Design changes in a minibinder against Devosia acyl carrier protein

The target was acyl carrier protein from Devosia, possibly a single domain of it.

Target sequence: MATPVLEAIKHIVGDTLGLGARSEKLTASTPLLGHVPELDSLAVVQLAMAIEREFDLTIPDEDFGGELFETVGSLVAYVEARTGAALSVTA

Starting minibinder: RRRRRIRRLERLAERLAERLEANGFDPEIITEIFDEIDREGINEGFSPREIEIFKRALRRLNFFITTTGGTTTFTADNILIVFDTALDRALD

Here is the predicted structure of the unmutated complex.
């Protein structure tokens, strides 16, 4: 199921990495770390900061273990757990 | 304002790049790197809050590199981008 978080994450990833039209091809299963040449250690920090700004989050340092950046879906799941779970539980 | 900040960031980033080139990212010396940021950050006129923002950005980068086994040569440009991005996030 496509979610608002997924669409926002795709835009953030595309903007941060300079993907342009390629951002439209991103899916939850798209591998990131180690598979996207634009995503180096510097870009990881920039991507994290962009996510924090967009979703008004603070990502703890211990969450920077690399698993967070394995796929687009890893980012989405992380954000949904921190924001969507609180909002979705109202149902 | 932004341009004056960029000039100050460039000088700070150059000093840190020289230190990091000599030592690399090593958890054992991270305190020495943070002391360098304190000293050079104050010297360049950054506030304590801005300096803490810089330290957090470097701590994240250090944690990511050490956890994933990555290595990189830090340049003044890379450090500048990280610090500039960190300030933009914190000041918005």
């Amino acid at each position: 199921m496509a979610t608002p978080v997924l669409e926002a994450i795709k835009h953030i990833v595309g903007d941060t990495l300079g993907l342009g039209a390629r951002s439209e091809k991103l899916t939850a299963s798209t591998p990131l770390l180690g598979h996207v040449p634009e995503l180096d250690s510097l870009a990881v920090v920039q991507l994290a900061m962009a996510i924090e700004r967009e979703f008004d989050l603070t990502i703890p340092d211990e969450d920077f273990g690399g698993e967070l950046f394995e796929t687009v879906g890893s980012l989405v799941a992380y954000v949904e757990a921190r924001t969507g779970a609180a909002l979705s539980v109202t149902a | 304002r932004r341009r004056r900040r960029i000039r100050r960031l460039e000088r700070l980033a150059e000093r840190l790049a020289e230190r990091l080139e000599a030592n690399g990212f090593d958890p054992e010396i991270i305190t020495e790197i943070f002391d360098e940021i304190d000293r050079e950050g104050i010297n360049e006129g950054f506030s304590p809050r801005e300096i803490e923002i810089f330290k957090r950005a470097l701590r994240r980068l250090n944690f990511f590199i050490t956890t994933t086994g990555g290595t990189t040569t830090f340049t003044a440009d890379n450090i500048l981008i990280v610090f500039d991005t960190a300030l933009d996030r914190a000041l918005d």

All structures and outcomes described here came from computational prediction, and none has been confirmed by experiment.

The first mutant, R60K in the binder's third helix, ranked level with the starting design. The start had no reliable placement on the target, so there were no old contacts to compare. K60 formed salt bridges with the target's E52 and D61, hydrogen-bonded to the backbone of its I59 and lay against its F64. These plausible contacts brought no advantage, and the start remained the working design.

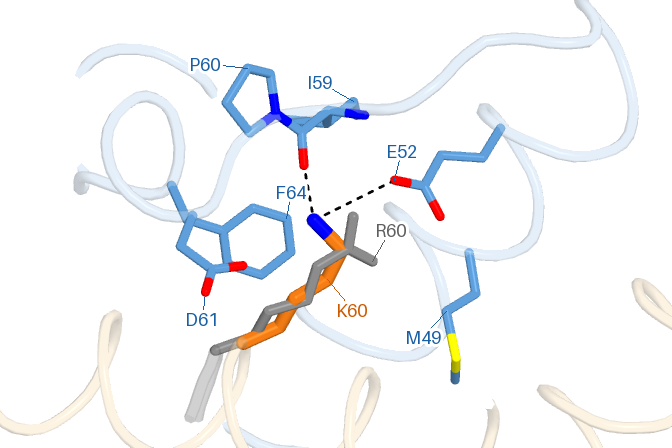
R60K near the target's E52, I59, D61 and F64, with the old side chain gray, the new one orange and target residues blue. In every panel, a dashed line is a polar contact in that particular model; the text counts only contacts that most of the models share.

R59N, one position earlier, left predicted affinity essentially unchanged. It replaced a long, positive side chain with a short, neutral one, but neither version settled convincingly on the target, so it said little about the position. It was not kept.

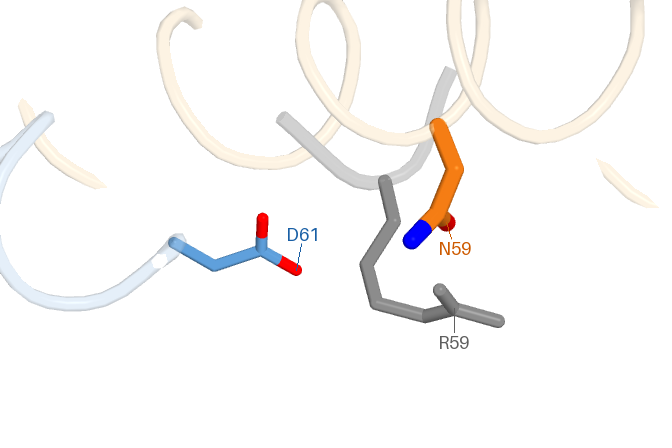
R59N beside the target's D61.

Pairing F63W with T67Q made no real difference to the ranking. Both changes enlarged side chains on the third helix, yet the binder's placement stayed uncertain, and both were dropped.

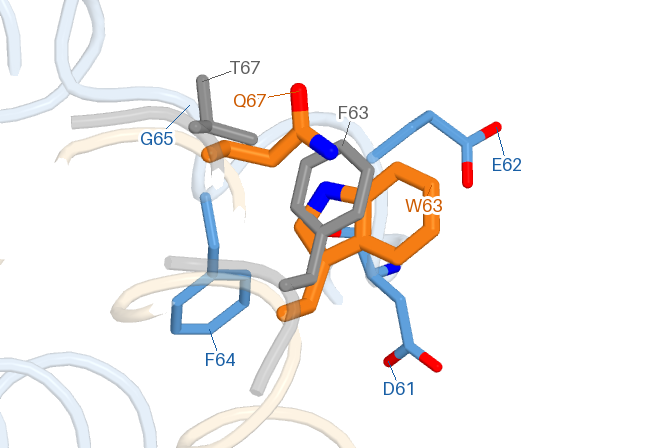
F63W and T67Q with the target's D61, E62, F64 and G65.

With T68L and A90Y, the binder was predicted to bind better, and it now took up a defined position. L68, on the third helix, grazed the target's S41. Y90, on the fourth, rested against the target's M49 and E52 and hydrogen-bonded to E52. Larger side chains on both helices may have helped anchor the binder, though their contributions could not be separated. This mutant became the working design.

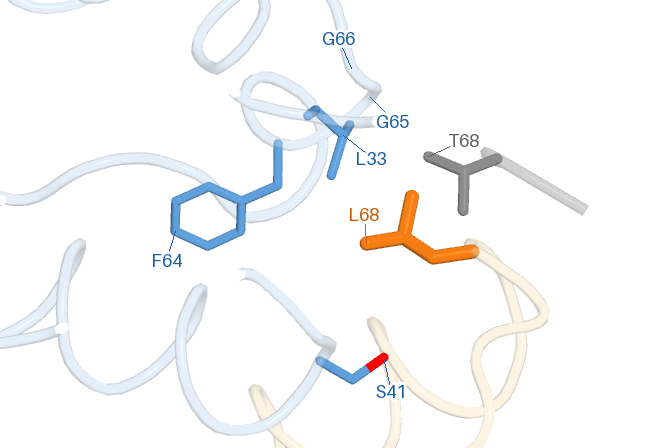
T68L with the target's L33, S41, F64, G65 and G66.

D92S, at the binder's C-terminus, had no appreciable effect on the modelled interaction. D92 had formed a salt bridge with the target's R53, whereas serine only brushed it. An exposed charge pair at a chain end was probably worth little, and the working design kept D92.

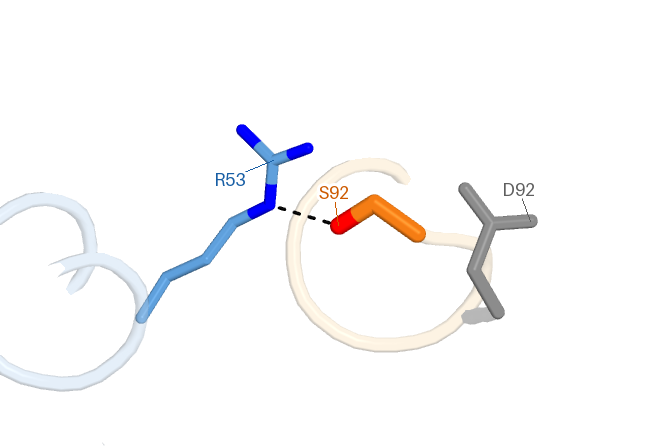
D92S next to the target's R53.

Predicted affinity rose with F64M, in the third helix. The binder's phenylalanine had sat against the target's S41, V44, V45, F64 and F69, with a backbone hydrogen bond to S41. Methionine retained all of this except the F69 contact, while the binder's T85 lost touch with the target's Q46. Since the gain came without new partners, a flexible hydrophobic chain may simply have fitted this mostly nonpolar patch better than a rigid ring. M64 was carried forward.

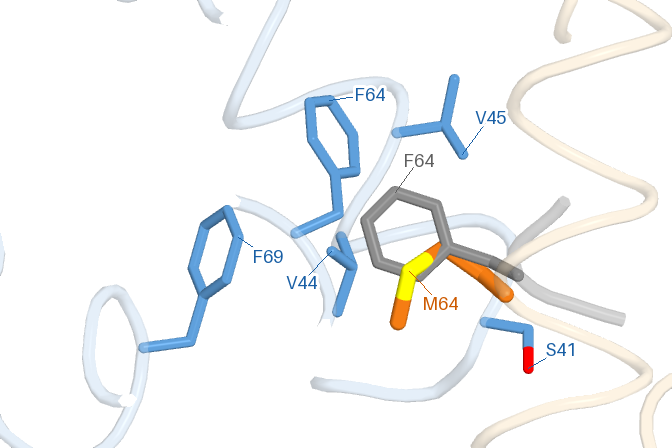
F64M among the target's S41, V44, V45, F64 and F69.

The mutant carrying L68V and A86P ranked far worse and no longer had a dependable placement. L68 had been resting on the target's L33 and S41, and A86 had lightly touched its M49. Valine has less reach than leucine, and proline tends to break a helix, here the fourth. Either could have been responsible, and neither was retained.

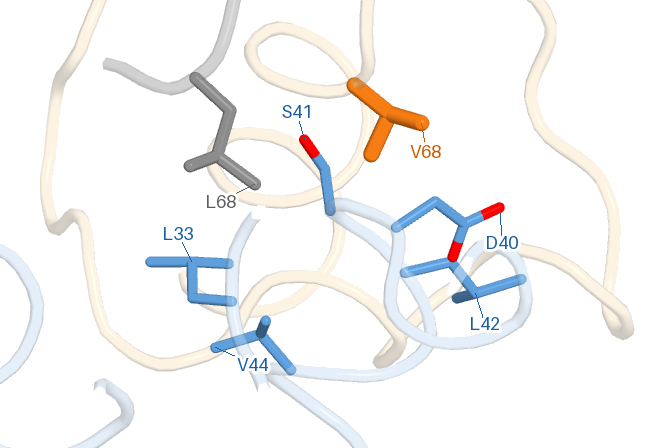
L68V, laid onto the earlier design's pose, with the target's L33, D40, S41, L42 and V44.

Combining N43R with T72D weakened the modelled interaction. Position 43, in the binder's second helix, had no lasting contact with either side chain. T72, in a loop, had hydrogen-bonded to the target's D40 and leaned on its S41, and D72 did neither. Repulsion between the two aspartates was a plausible cause, although it was not tested alone. The binder's R56 gained a salt bridge to the target's E52, and its V82 a contact with L42, but the pair was discarded.

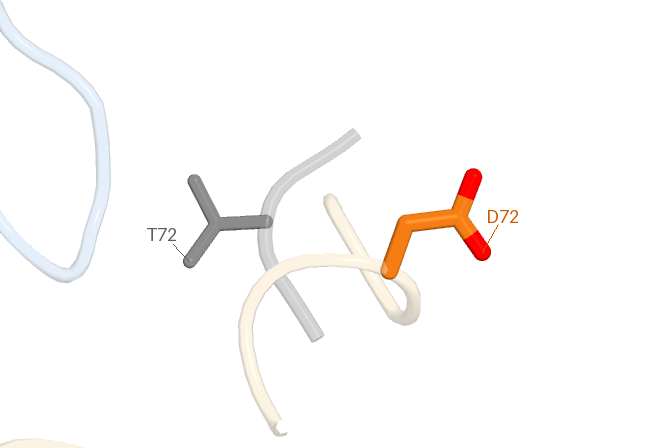
T72D, with the old binder laid onto the new pose and no target residue close enough to draw.

L61M together with R89V was predicted to bind worse. On the third helix, L61 had touched the target's L42 and V45, while methionine reached only L42. On the fourth, V89 still met the target's M49 and R53, as arginine had. The binder also lost R59's salt bridge to the target's D61 and V82's contact with its V45. Poorer coverage of V45 may have mattered, but the cost could not be assigned to one change. Both were set aside.

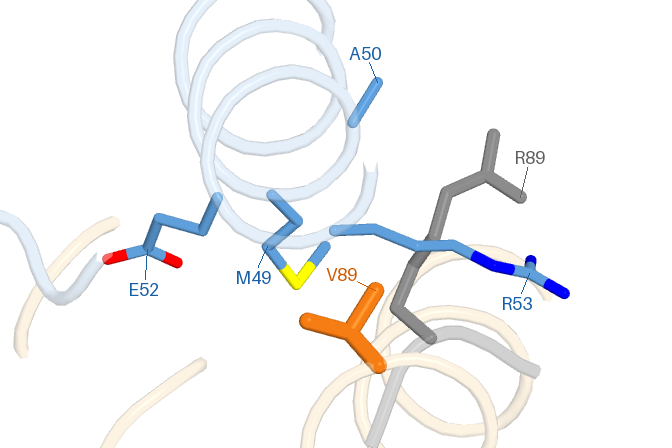
R89V with the target's M49, A50, E52 and R53.

T71P, in the loop after the third helix, lowered predicted affinity. Neither threonine nor proline held a consistent contact with the target, and the only loss was between the binder's V82 and the target's V45. The local contacts did not explain the result, and the working design stayed as it was.

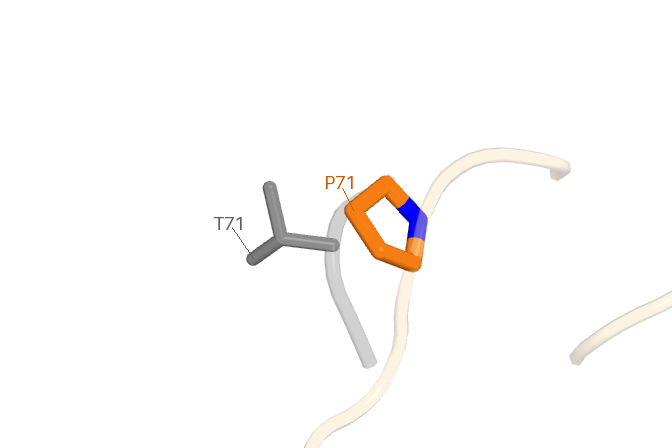
T71P, with no target residue near enough to be shown.

The modelled interaction got weaker with R60M and D92R. R60 had combined nonpolar contacts to the target's V45 and F64 with salt bridges to E52 and D61 and a hydrogen bond to the I59 backbone. Methionine kept the nonpolar contacts and added M49, but lost the polar ones. Where D92 had just skimmed the target's R53, R92 made a backbone hydrogen bond to it but also brought two positive charges close together. Both changes looked electrostatically unfavorable, and despite a new salt bridge from the binder's R56 to the target's E52, they were left behind.

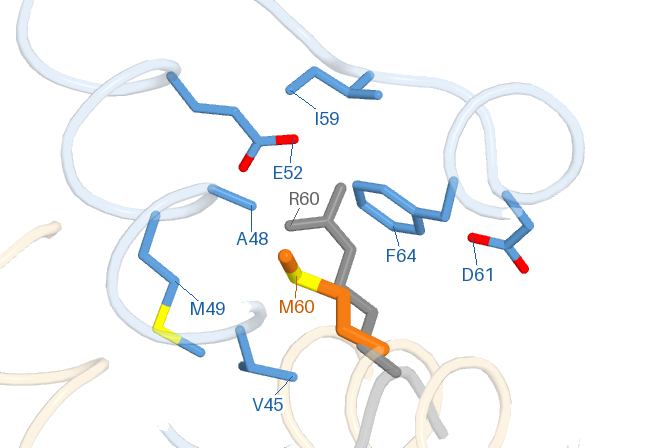
R60M with the target's V45, M49, E52, I59, D61 and F64.

L61I ranked worse than the working design. Isoleucine preserved leucine's contacts with the target's L42 and V45 and added S41, but its neighbors rearranged. The binder's M64 gained the target's L33 while losing V45 and the hydrogen bond to S41, and R59 lost its salt bridge to the target's D61. The binder's L68 newly reached the target's G65, and T71 made a backbone hydrogen bond with S41. Branching close to the backbone may have shifted how the helix sat, so L61 stayed.

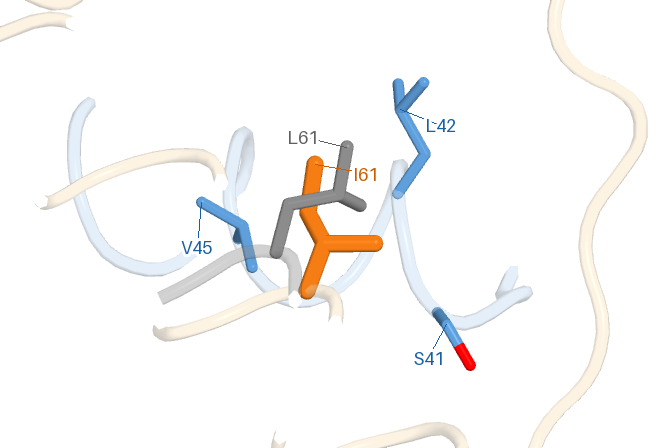
L61I against the target's S41, L42 and V45.

When R60K was tried again, now in the working design with its defined placement, predicted affinity fell. Lysine kept arginine's contacts with the target's V45, F64 and E52 and added M49, but lost the D61 salt bridge and the hydrogen bond to the I59 backbone. Elsewhere, the binder's R56 paired with E52, its R59 and F63 touched D61, and its N78 left the target's L42. Arginine's broader head probably spanned the polar partners better in this arrangement, an advantage the poorly placed start may have hidden. R60 was retained.

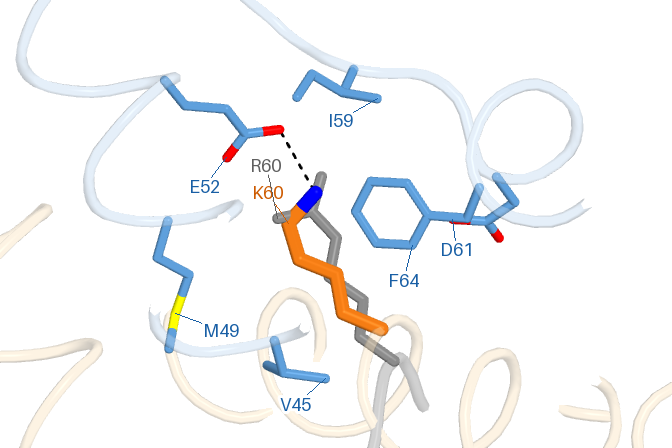
R60K with the target's V45, M49, E52, I59, D61 and F64.

Three changes in the fourth helix, N78L, A86G and D88E, gave a mutant predicted to bind far worse. N78 had rested on the target's L42, while A86 and D88 had made glancing contact with its M49 and R53, respectively. Afterward, the binder could not be placed reliably. Glycine, like the earlier proline at 86, may have destabilized the helix, but neither was tested alone. None of the three was kept.

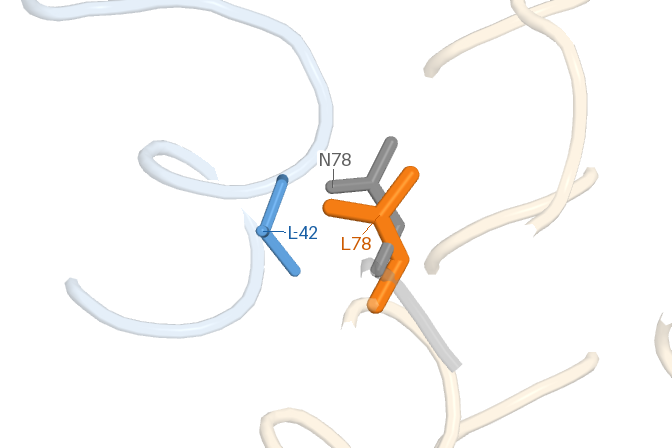
N78L beside the target's L42.

M64F with T72P made the modelled interaction much weaker. The restored phenylalanine regained the target's F69 but lost methionine's contact with V45 and the backbone hydrogen bond to S41. P72 gave up threonine's contacts with the target's D40 and S41, and the binder's L68 and V82 came away from S41 and V45, respectively. The result agreed with the earlier preference for methionine, and proline may have added to the cost. The working design was unchanged.

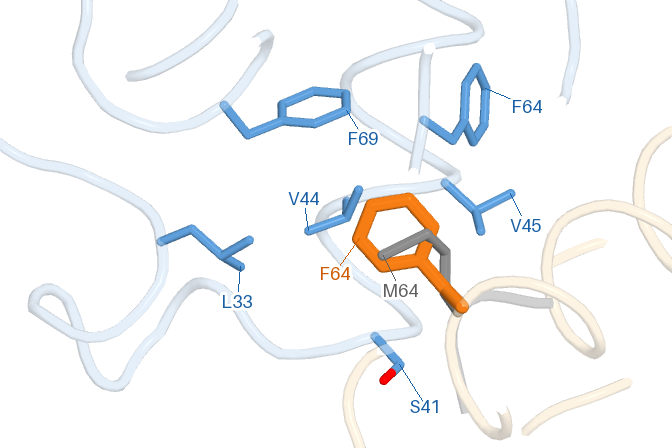
M64F with the target's L33, S41, V44, V45, F64 and F69.

The combination of I53A, F63K and T71P ranked far better. Position 53 in the third helix and position 71 in the loop had no persistent target contact before or after. The binder's F63 had lain against the target's F64 and G65, whereas K63 stayed against F64 and hydrogen-bonded to its backbone. The binder's A57, L61 and M64 gained the target's M49, S41 and L33, respectively, while R60 lost its bridge to D61, M64 lost V45 and N78 lost L42. Lysine could have suited this acidic stretch of the target, and the smaller A53 could have let the helix resettle, but neither was isolated. Because T71P alone had ranked worse, it was either tolerated or useful only in this company. All three entered the working design.

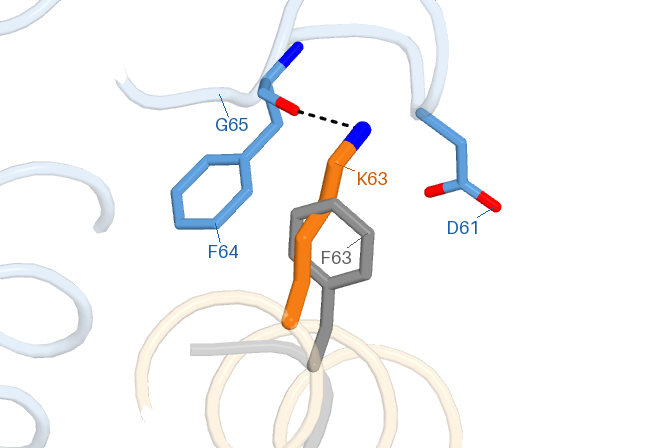
F63K with the target's D61, F64 and G65.

I30L, in the binder's second helix, left predicted binding about where it was. Neither side chain engaged the target in a sustained way, as might be expected of a conservative swap away from the interface. It was not adopted.

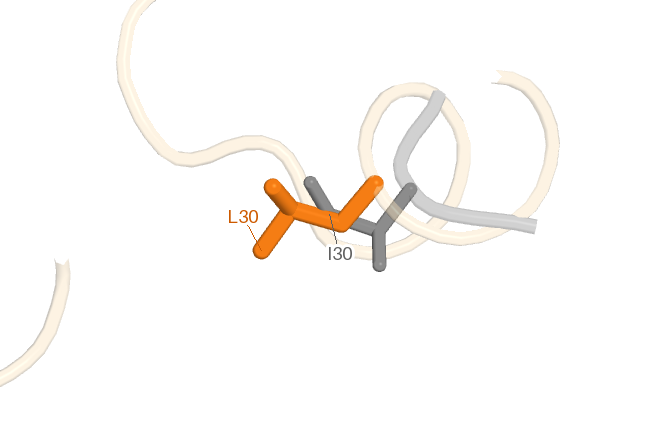
I30L, with no target residue within drawing range.

The best design overall carried I53A, F63K, F64M, T68L, T71P and A90Y. It ranked far better than the start and had a confidently predicted interface.

Final sequence: RRRRRIRRLERLAERLAERLEANGFDPEIITEIFDEIDREGINEGFSPREIEAFKRALRRLNKMITTLGGPTTFTADNILIVFDTALDRYLD

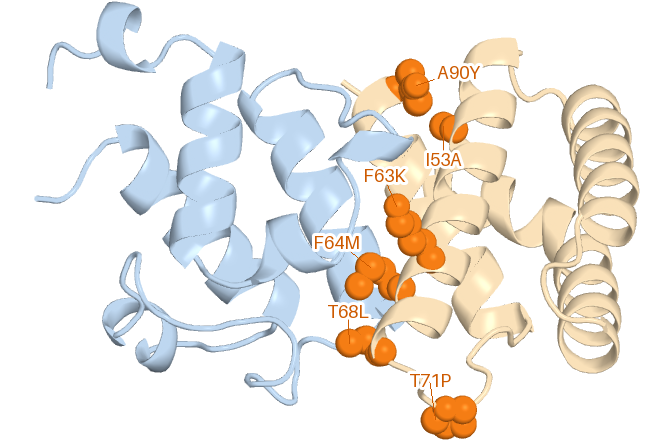
The whole final complex, with the target pale blue, the binder pale orange and side chains that differ from the start as orange spheres.

The predictions favored a binder whose third and fourth helices covered the target's helical face from S41 to R53 and the nearby L33 and F64. At the center, they preferred flexible methionine over phenylalanine at binder position 64, and leucine over isoleucine at 61, against the target's S41 and V45. The binder's L68 reached L33, D40 and S41, while A57, I81, V82 and T85 covered the target's L42, V45, Q46 and M49. Y90 arrived with L68 but had no steady contact in the final complex, so its value remained uncertain.

Around that center, the predictions favored long, positive side chains, above all arginine at binder position 60, which paired with the target's E52 and bonded to the I59 backbone. The binder's R59 paired with the target's D61, K63 bonded to the F64 backbone, and R89 paired with D56 and bonded to the L57 backbone. Beyond the substitutions that ranked worse alone, the models suggested avoiding proline or glycine at 86, valine at 68, aspartate or proline at 72, and a positive charge at 92 beside the target's R53, although each of these was seen only alongside other changes.